# Mutating a minibinder against a Spirochaetales dTTP/UTP pyrophosphatase

The binder covers a patch of this Spirochaetales dTTP/UTP pyrophosphatase made of a helix, an exposed strand and the loop between them. Acidic and basic side chains lie among hydrophobic ones, and the 84-residue binder lays its own strands across them.

Target sequence: MEPIILASSSPRRQDILKLLHIPYQVIMPNIDETVSPSLPAEDVPEIFAREKIAAVVRSLSADREIPWVLAADTVIIFNNKIYGKPSDQEEAAAFLRELSGKTHTVKTVIALYSGKTKTTVVRESVTEVTFKEMSEREIEWYIETGEWHGAAGGYRIQSLASCFIKKIKGTTSGVEGLPISELYDILMSQGYSIIE

Starting binder: SNRHTVLPLFEREKGGKKVFPTVYVILKPDGQYNIMLAINVLQGDGLGWSLPDYKGTKDEKKVEKFVNQLVEKAKELAEEILNQ

The predicted pose of the binder on its target:
């Protein structure tokens, strides 16, 4: 299999490529992702995934063959607000209070650039995550674990927050940031077979 | 499902800094157009980008006007970024 350029430093996205035995090289966009607060949150991840592709392709030498570039972007959305990484414990607790007893959306868009066609195709994964109502003590306990550090929405899927997750409609790989079924589909559709 | 038009606008460079604005026109299933300005910046091995502006409408007759407004915004922002 030809190696894929992964335009992401995410350890979870790398682990998924390793699971699938897809050879890859990280070319990390060092990206300052500034978003106007008035933007429609659900449109952001596709644009960001496409801009990551464009940035990596532009950054590479013109005489280098670029067969495959893979990018992804993941947002947590509730009431048209993007829930990013909390800046401190107070913000992490506030996010959990807002999401408590609610269903929020995790949207991941994957983008694949083909050097042969010089085109980018995309697939999206939408997962709904439902929290049960959390008491103030339960929120305080979760914050004390430290798992909120570096975690969009203030929580990590498939870890201690599982105590409070009532239902998932979608996939955990979509929440982790590289939806496996959509990745398989987009690769196969572009002539990148992982089953030969 | 959404329909996208991707409009790369221009590339400008000054002092090793490159700026690449793009306008995205997204047509939603309900007939809403979201027209979004993205700016990609390359400087050395650093990559930066932002979504500084957007316009929304269900009136397709306004789409060209809004695209043109964002093109003018892109020119202004690119000049500001290159002169920093």
């Amino acid at each position: 299999m030809e190696p894929i350029i992964l335009a992401s430093s995410s350890p979870r996205r790398q682990d998924i490529l390793k699971l699938l035995h897809i050879p890859y090289q990280v070319i990390m966009p060092n990206i300052d992702e500034t978003v106007s607060p008035s933007l429609p949150a659900e449109d952001v991840p596709e644009i960001f995934a496409r801009e990551k592709i464009a940035a990596v392709v532009r950054s590479l030498s013109a005489d280098r063959e670029i067969p495959w570039v893979l990018a992804a972007d993941t947002v947590i959305i509730f009431n048209n607000k993007i829930y990013g990484k909390p800046s401190d414990q107070e913000e992490a607790a506030a996010f959990l209070r807002e999401l408590s007893g609610k269903t929020h959306t995790v949207k991941t868009v994957i983008a694949l650039y083909s050097g042969k066609t010089k085109t980018t195709v995309v697939r999206e994964s939408v997962t709904e995550v439902t929290f049960k109502e959390m008491s103030e003590r339960e929120i305080e306990w979760y914050i004390e674990t430290g798992e909120w550090h570096g975690a969009a929405g203030g929580y990590r899927i498939q870890s201690l927050a599982s105590c409070f997750i009532k239902k998932i409609k979608g996939t955990t790989s979509g929440v982790e940031g590289l939806p496996i079924s959509e990745l398989y589909d987009i690769l196969m559709s572009q002539g990148y077979s992982i089953i030969e | 499902s959404n329909r996208h038009t991707v409009l790369p606008l221009f590339e400008r460079e000054k002092g090793g800094k490159k700026v690449f604005p793009t306008v995205y026109v997204i047509l939603k299933p309900d007939g809403q157009y979201n027209i979004m300005l993205a700016i990609n910046v390359l400087q050395g091995d650093g990559l930066g980008w932002s979504l500084p502006d957007y316009k929304g409408t269900k009136d397709e007759k306004k789409v060209e006007k809004f695209v043109n407004q964002l093109v003018e915004k892109a020119k202004e922002l690119a000049e500001e970024i290159l002169n920093q």

All structures here are modeled, and the effects on binding are estimates that no experiment has tested. Each design adds one mutation to the current lead, the best binder so far, and is compared with it.

## Design 1: N34L

N34L, in binder strand 4, is predicted to impair binding severely. Asparagine hydrogen-bonds to D43 on the target helix, which leucine's side chain cannot do. The mutant cannot be placed reliably on the target, so the lost bond is only a plausible cause.

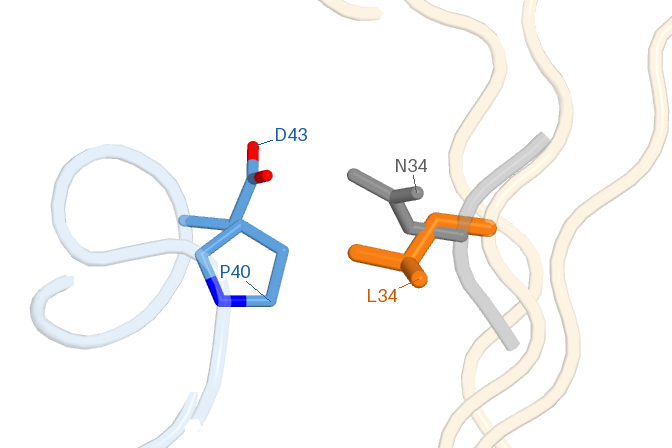
N34L near target P40 and D43, with the old side chain gray, the new one orange and target residues blue. Each close-up shows one of several predicted models, with close polar atoms joined by dashes; some don't hold up in repeat predictions, and the text doesn't count them.

## Design 2: Y24E

With Y24E in strand 3, predicted affinity is far lower. Tyrosine rests against target I47, R50 and E51 and hydrogen-bonds to E51. The mutant's modeled position is uncertain, but replacing the ring with a negative charge near E51 probably sacrifices packing and adds repulsion.

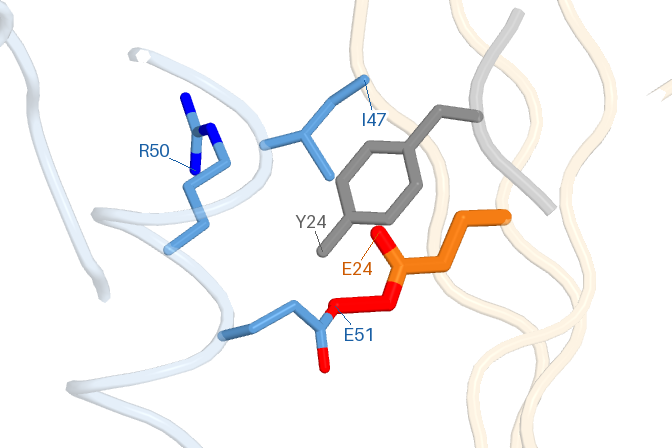
Y24E with target I47, R50 and E51.

## Design 3: F20Y

F20Y, also in strand 3, leaves predicted affinity about the same. Either ring lies against target R58, and the added hydroxyl finds no partner. The starting binder remains the current lead.

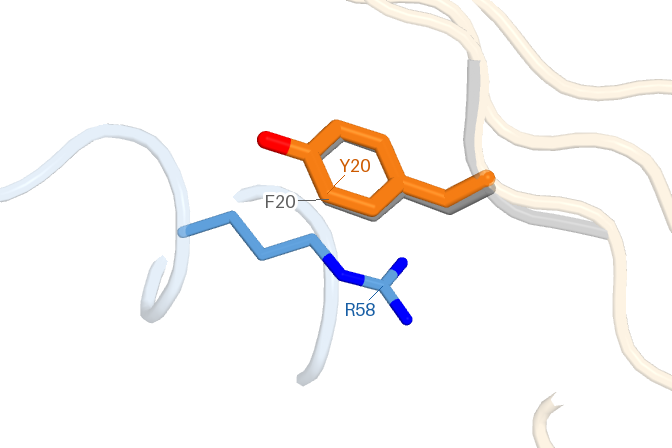
F20Y beside target R58.

## Design 4: N40Q

N40Q, in strand 4, is computed to be favorable. Both amides hydrogen-bond to the backbone and side chain of target E51, but glutamine, one methylene longer, also bonds to R58. Its packing shifts from target A55 to E51. The added reach seems to outweigh packing lost elsewhere with target S38, D43 and A55. This design becomes the current lead.

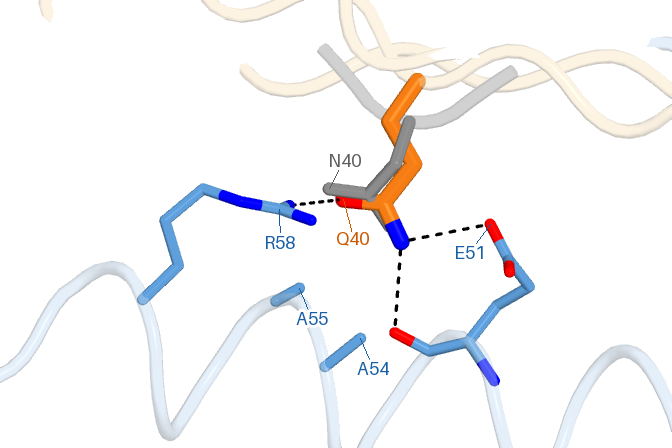
N40Q among target E51, A54, A55 and R58.

## Design 5: G48K

G48K, in strand 5, is expected to make little difference. Like glycine, lysine only grazes target D32, forming no salt bridge despite their opposite charges. Binder L51 loses its backbone hydrogen bond to target S36. The current lead keeps glycine.

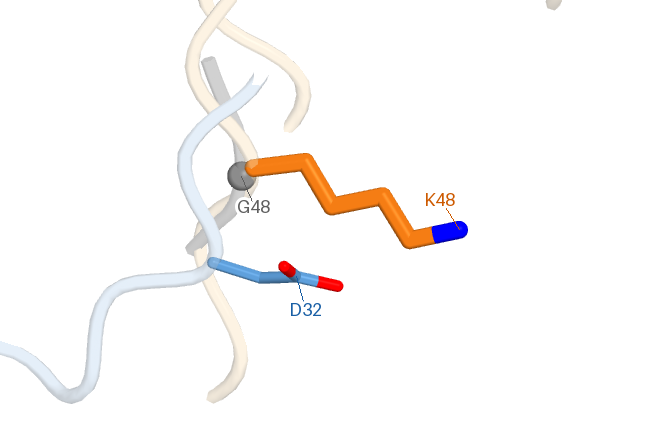
G48K near target D32.

## Design 6: M36H

M36H, in strand 4, is predicted to improve binding. Histidine preserves methionine's packing against target L39, D43 and I47 and adds a hydrogen bond to D43. A polar ring appears to suit this border between hydrophobic and acidic surface, even though binder A38 loses contact with target E51 and binder L51 its backbone bond to S36. The current lead now carries N40Q and M36H.

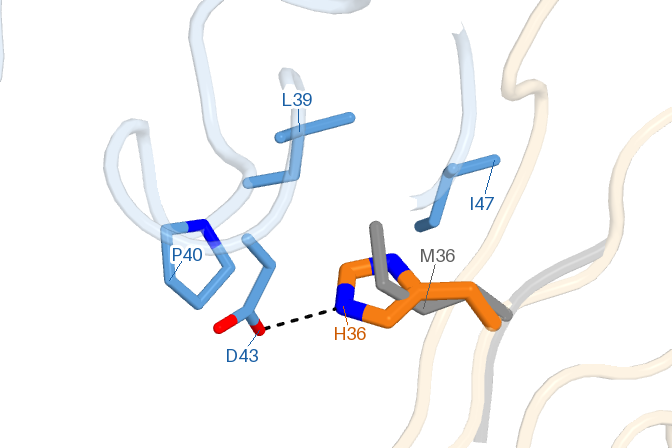
M36H with target L39, P40, D43 and I47.

## Design 7: Y54W

Y54W, in strand 6, is computed to be roughly neutral. Both rings cover L39 and P40 in the target loop. Tryptophan adds a hydrogen bond to the backbone of target S38, perhaps merely replacing one to water. Tyrosine stays.

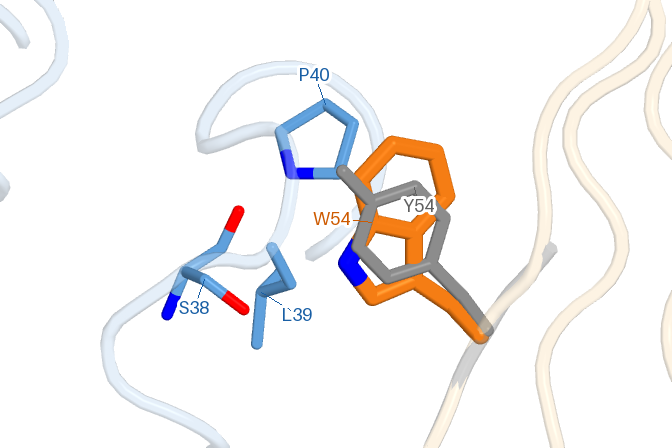
Y54W beside target S38, L39 and P40.

## Design 8: K28F

K28F, in strand 3, is expected to hurt badly. Lysine forms salt bridges with target E42 and D43, whereas phenylalanine simply leans on D43. Binder N34, Q40 and L47 gain packing, but this apparently cannot replace a positive charge facing the acidic pair.

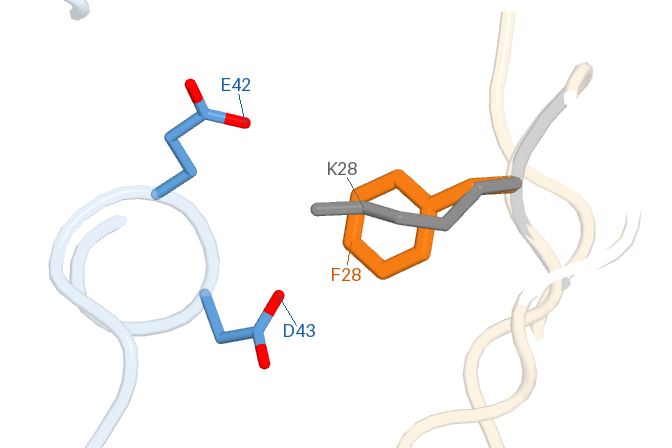
K28F with target E42 and D43.

## Design 9: H36K

Predicted affinity is much lower with H36K. Lysine makes a salt bridge to target D43 and still touches I47, but gives up histidine's contact with L39. Binder W49 and L51 also lose backbone bonds to target D32 and T34, respectively. The charge pair probably cannot repay the lost packing and strand pairing.

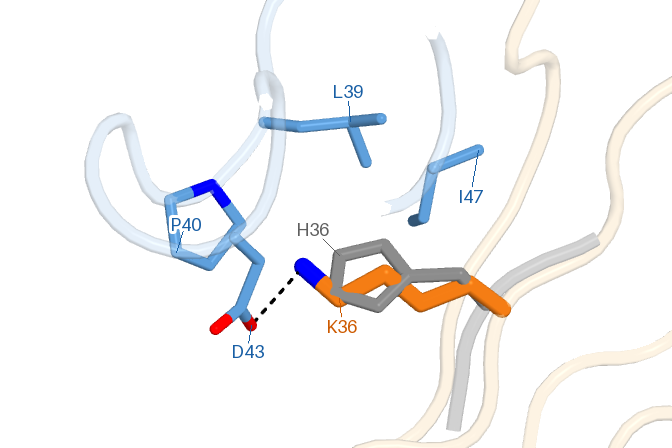
H36K among target L39, P40, D43 and I47.

## Design 10: Q40W

Q40W is computed to be strongly unfavorable. Tryptophan lies against target A55 and R58 but makes none of glutamine's hydrogen bonds to E51 and R58. Bulk seems a poor substitute for that polar network.

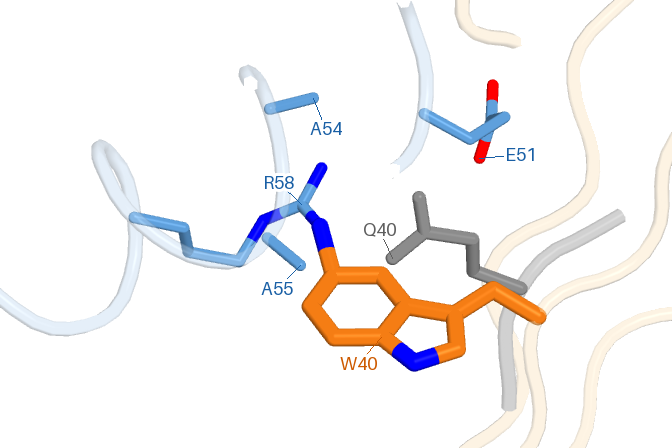
Q40W with target E51, A54, A55 and R58.

## Design 11: Y24I

Y24I is predicted to impair binding greatly. Isoleucine retains contact with target I47 but loses the packing against R50 and E51 and the hydrogen bond to E51. Although binder A38 regains contact with E51, hydrophobicity without tyrosine's reach and hydroxyl appears insufficient.

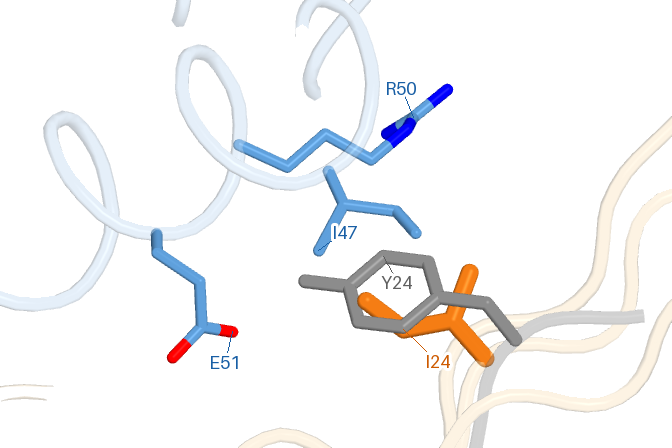
Y24I beside target I47, R50 and E51.

## Design 12: I26N

I26N, in strand 3, is expected to hurt. Isoleucine's packing against target D43 and I47 gives way to a hydrogen bond with D43. Binder Q40, L47 and L51 gain contacts, yet nonpolar cover over this part of the helix seems to be worth more.

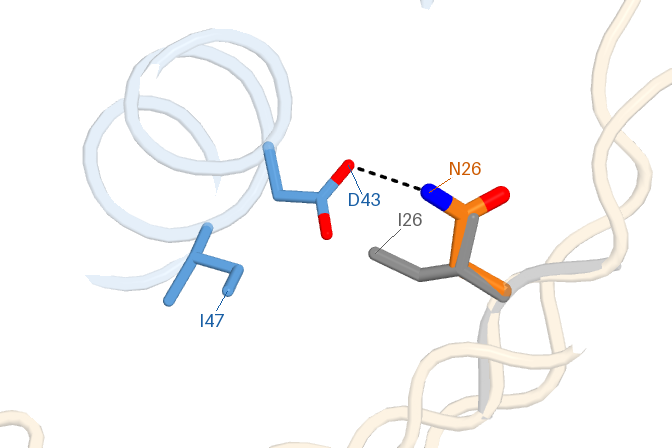
I26N near target D43 and I47.

## Design 13: Q40D

With Q40D, predicted affinity is far lower. Aspartate forms a salt bridge with target R58, but loses the hydrogen bonds to E51 and puts a negative charge beside that glutamate. Satisfying one charged neighbor likely comes at the other's expense. Binder L47 also trades contact with target P29 for A55.

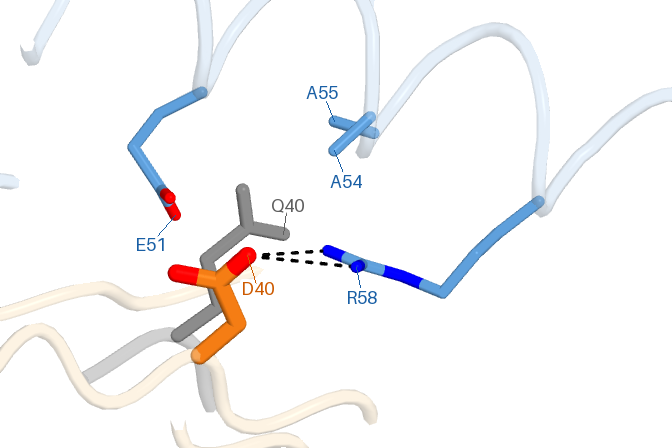
Q40D among target E51, A54, A55 and R58.

## Design 14: H36N

H36N is computed to be unfavorable. Asparagine touches only target I47, losing histidine's packing against L39 and D43 and its hydrogen bond to D43. Binder L51 recovers its backbone bond to target S36, but the smaller side chain seems unable to span the site.

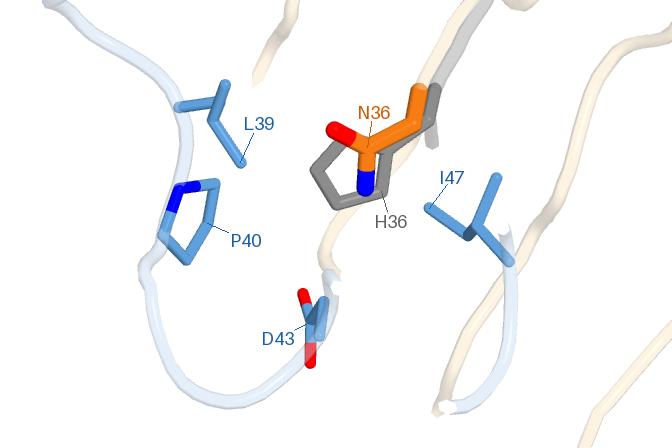
H36N with target L39, P40, D43 and I47.

## Design 15: F20Q

F20Q is expected to hurt considerably. Glutamine maintains contact with target R58 and even adds a hydrogen bond to it, while binder V6 loses contact with target R50 and binder L51 gains contacts with S36 and V44. Since phenylalanine and tyrosine fare alike, an aromatic face against the arginine may be what matters.

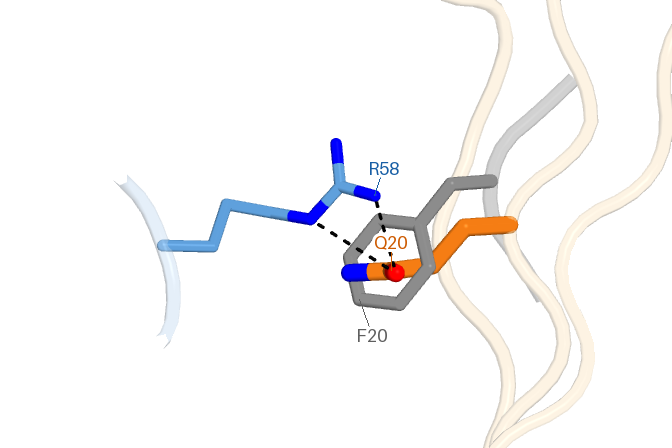
F20Q beside target R58.

## Design 16: Q40H

Q40H is predicted to impair binding sharply. Histidine still hydrogen-bonds to target E51 and R58, but misses the E51 backbone and packs against A55 instead of E51. Tryptophan and aspartate also lack that backbone bond, which suggests that it is important.

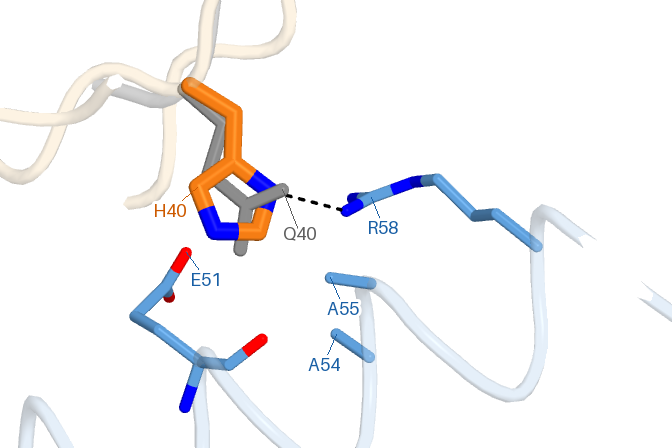
Q40H with target E51, A54, A55 and R58.

## Design 17: W49I

Predicted affinity is higher with W49I, in strand 5. Isoleucine keeps tryptophan's packing against target I31, F48 and E51 and its backbone bonds to D32 and T34, while shedding contacts with E33 and K52. Binder A38 regains target E51, and binder L51 gains packing against V44 and the backbone bond to S36. A smaller, strand-favoring side chain may let its neighbors settle closer. This design becomes the current lead.

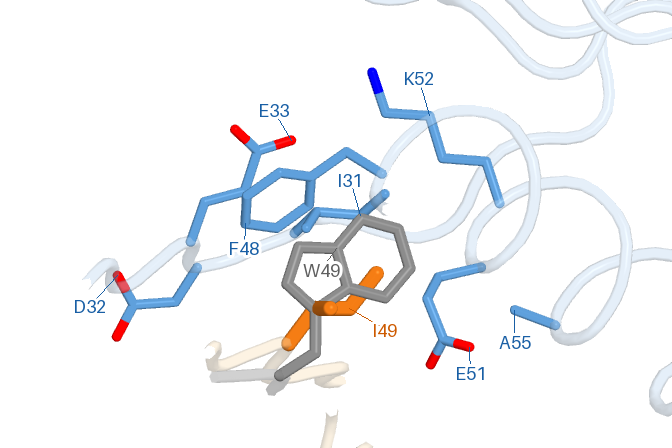
W49I among target I31, D32, E33, F48, E51, K52 and A55.

## The final design: M36H, N40Q and W49I

The best design of the series combines these three mutations. Its interface is modeled with confidence, and its predicted affinity is far higher than that of the starting binder.

Final binder: SNRHTVLPLFEREKGGKKVFPTVYVILKPDGQYNIHLAIQVLQGDGLGISLPDYKGTKDEKKVEKFVNQLVEKAKELAEEILNQ

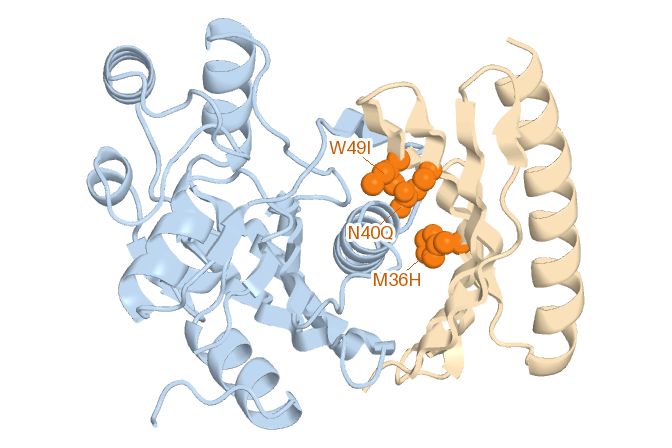
The final complex, with the target pale blue, the binder pale orange and the side chains of binder H36, Q40 and I49 as orange spheres.

## What this target wants from a binder

At the acidic start of the target helix, the predictions favor a positive charge at binder position 28 facing E42 and D43, and a hydrogen-bonding asparagine at 34. They prefer histidine at 36, which bonds to target D43 while covering L39 and I47, and hydrophobic isoleucine at 26.

Farther along the helix, they favor tyrosine at binder position 24, an aromatic ring at 20 against target R58, and glutamine at 40 to link R58 with both the side chain and backbone of E51.

Along the target strand and loop, they favor backbone pairing through binder L47, I49 and L51, with compact hydrophobic side chains. Binder position 54 accepts tyrosine or tryptophan, and 48 glycine or lysine.

The predictions argue against acidic side chains near target E51, purely hydrophobic replacements for binder K28 or N34, and giving up snug packing for an isolated hydrogen bond or salt bridge.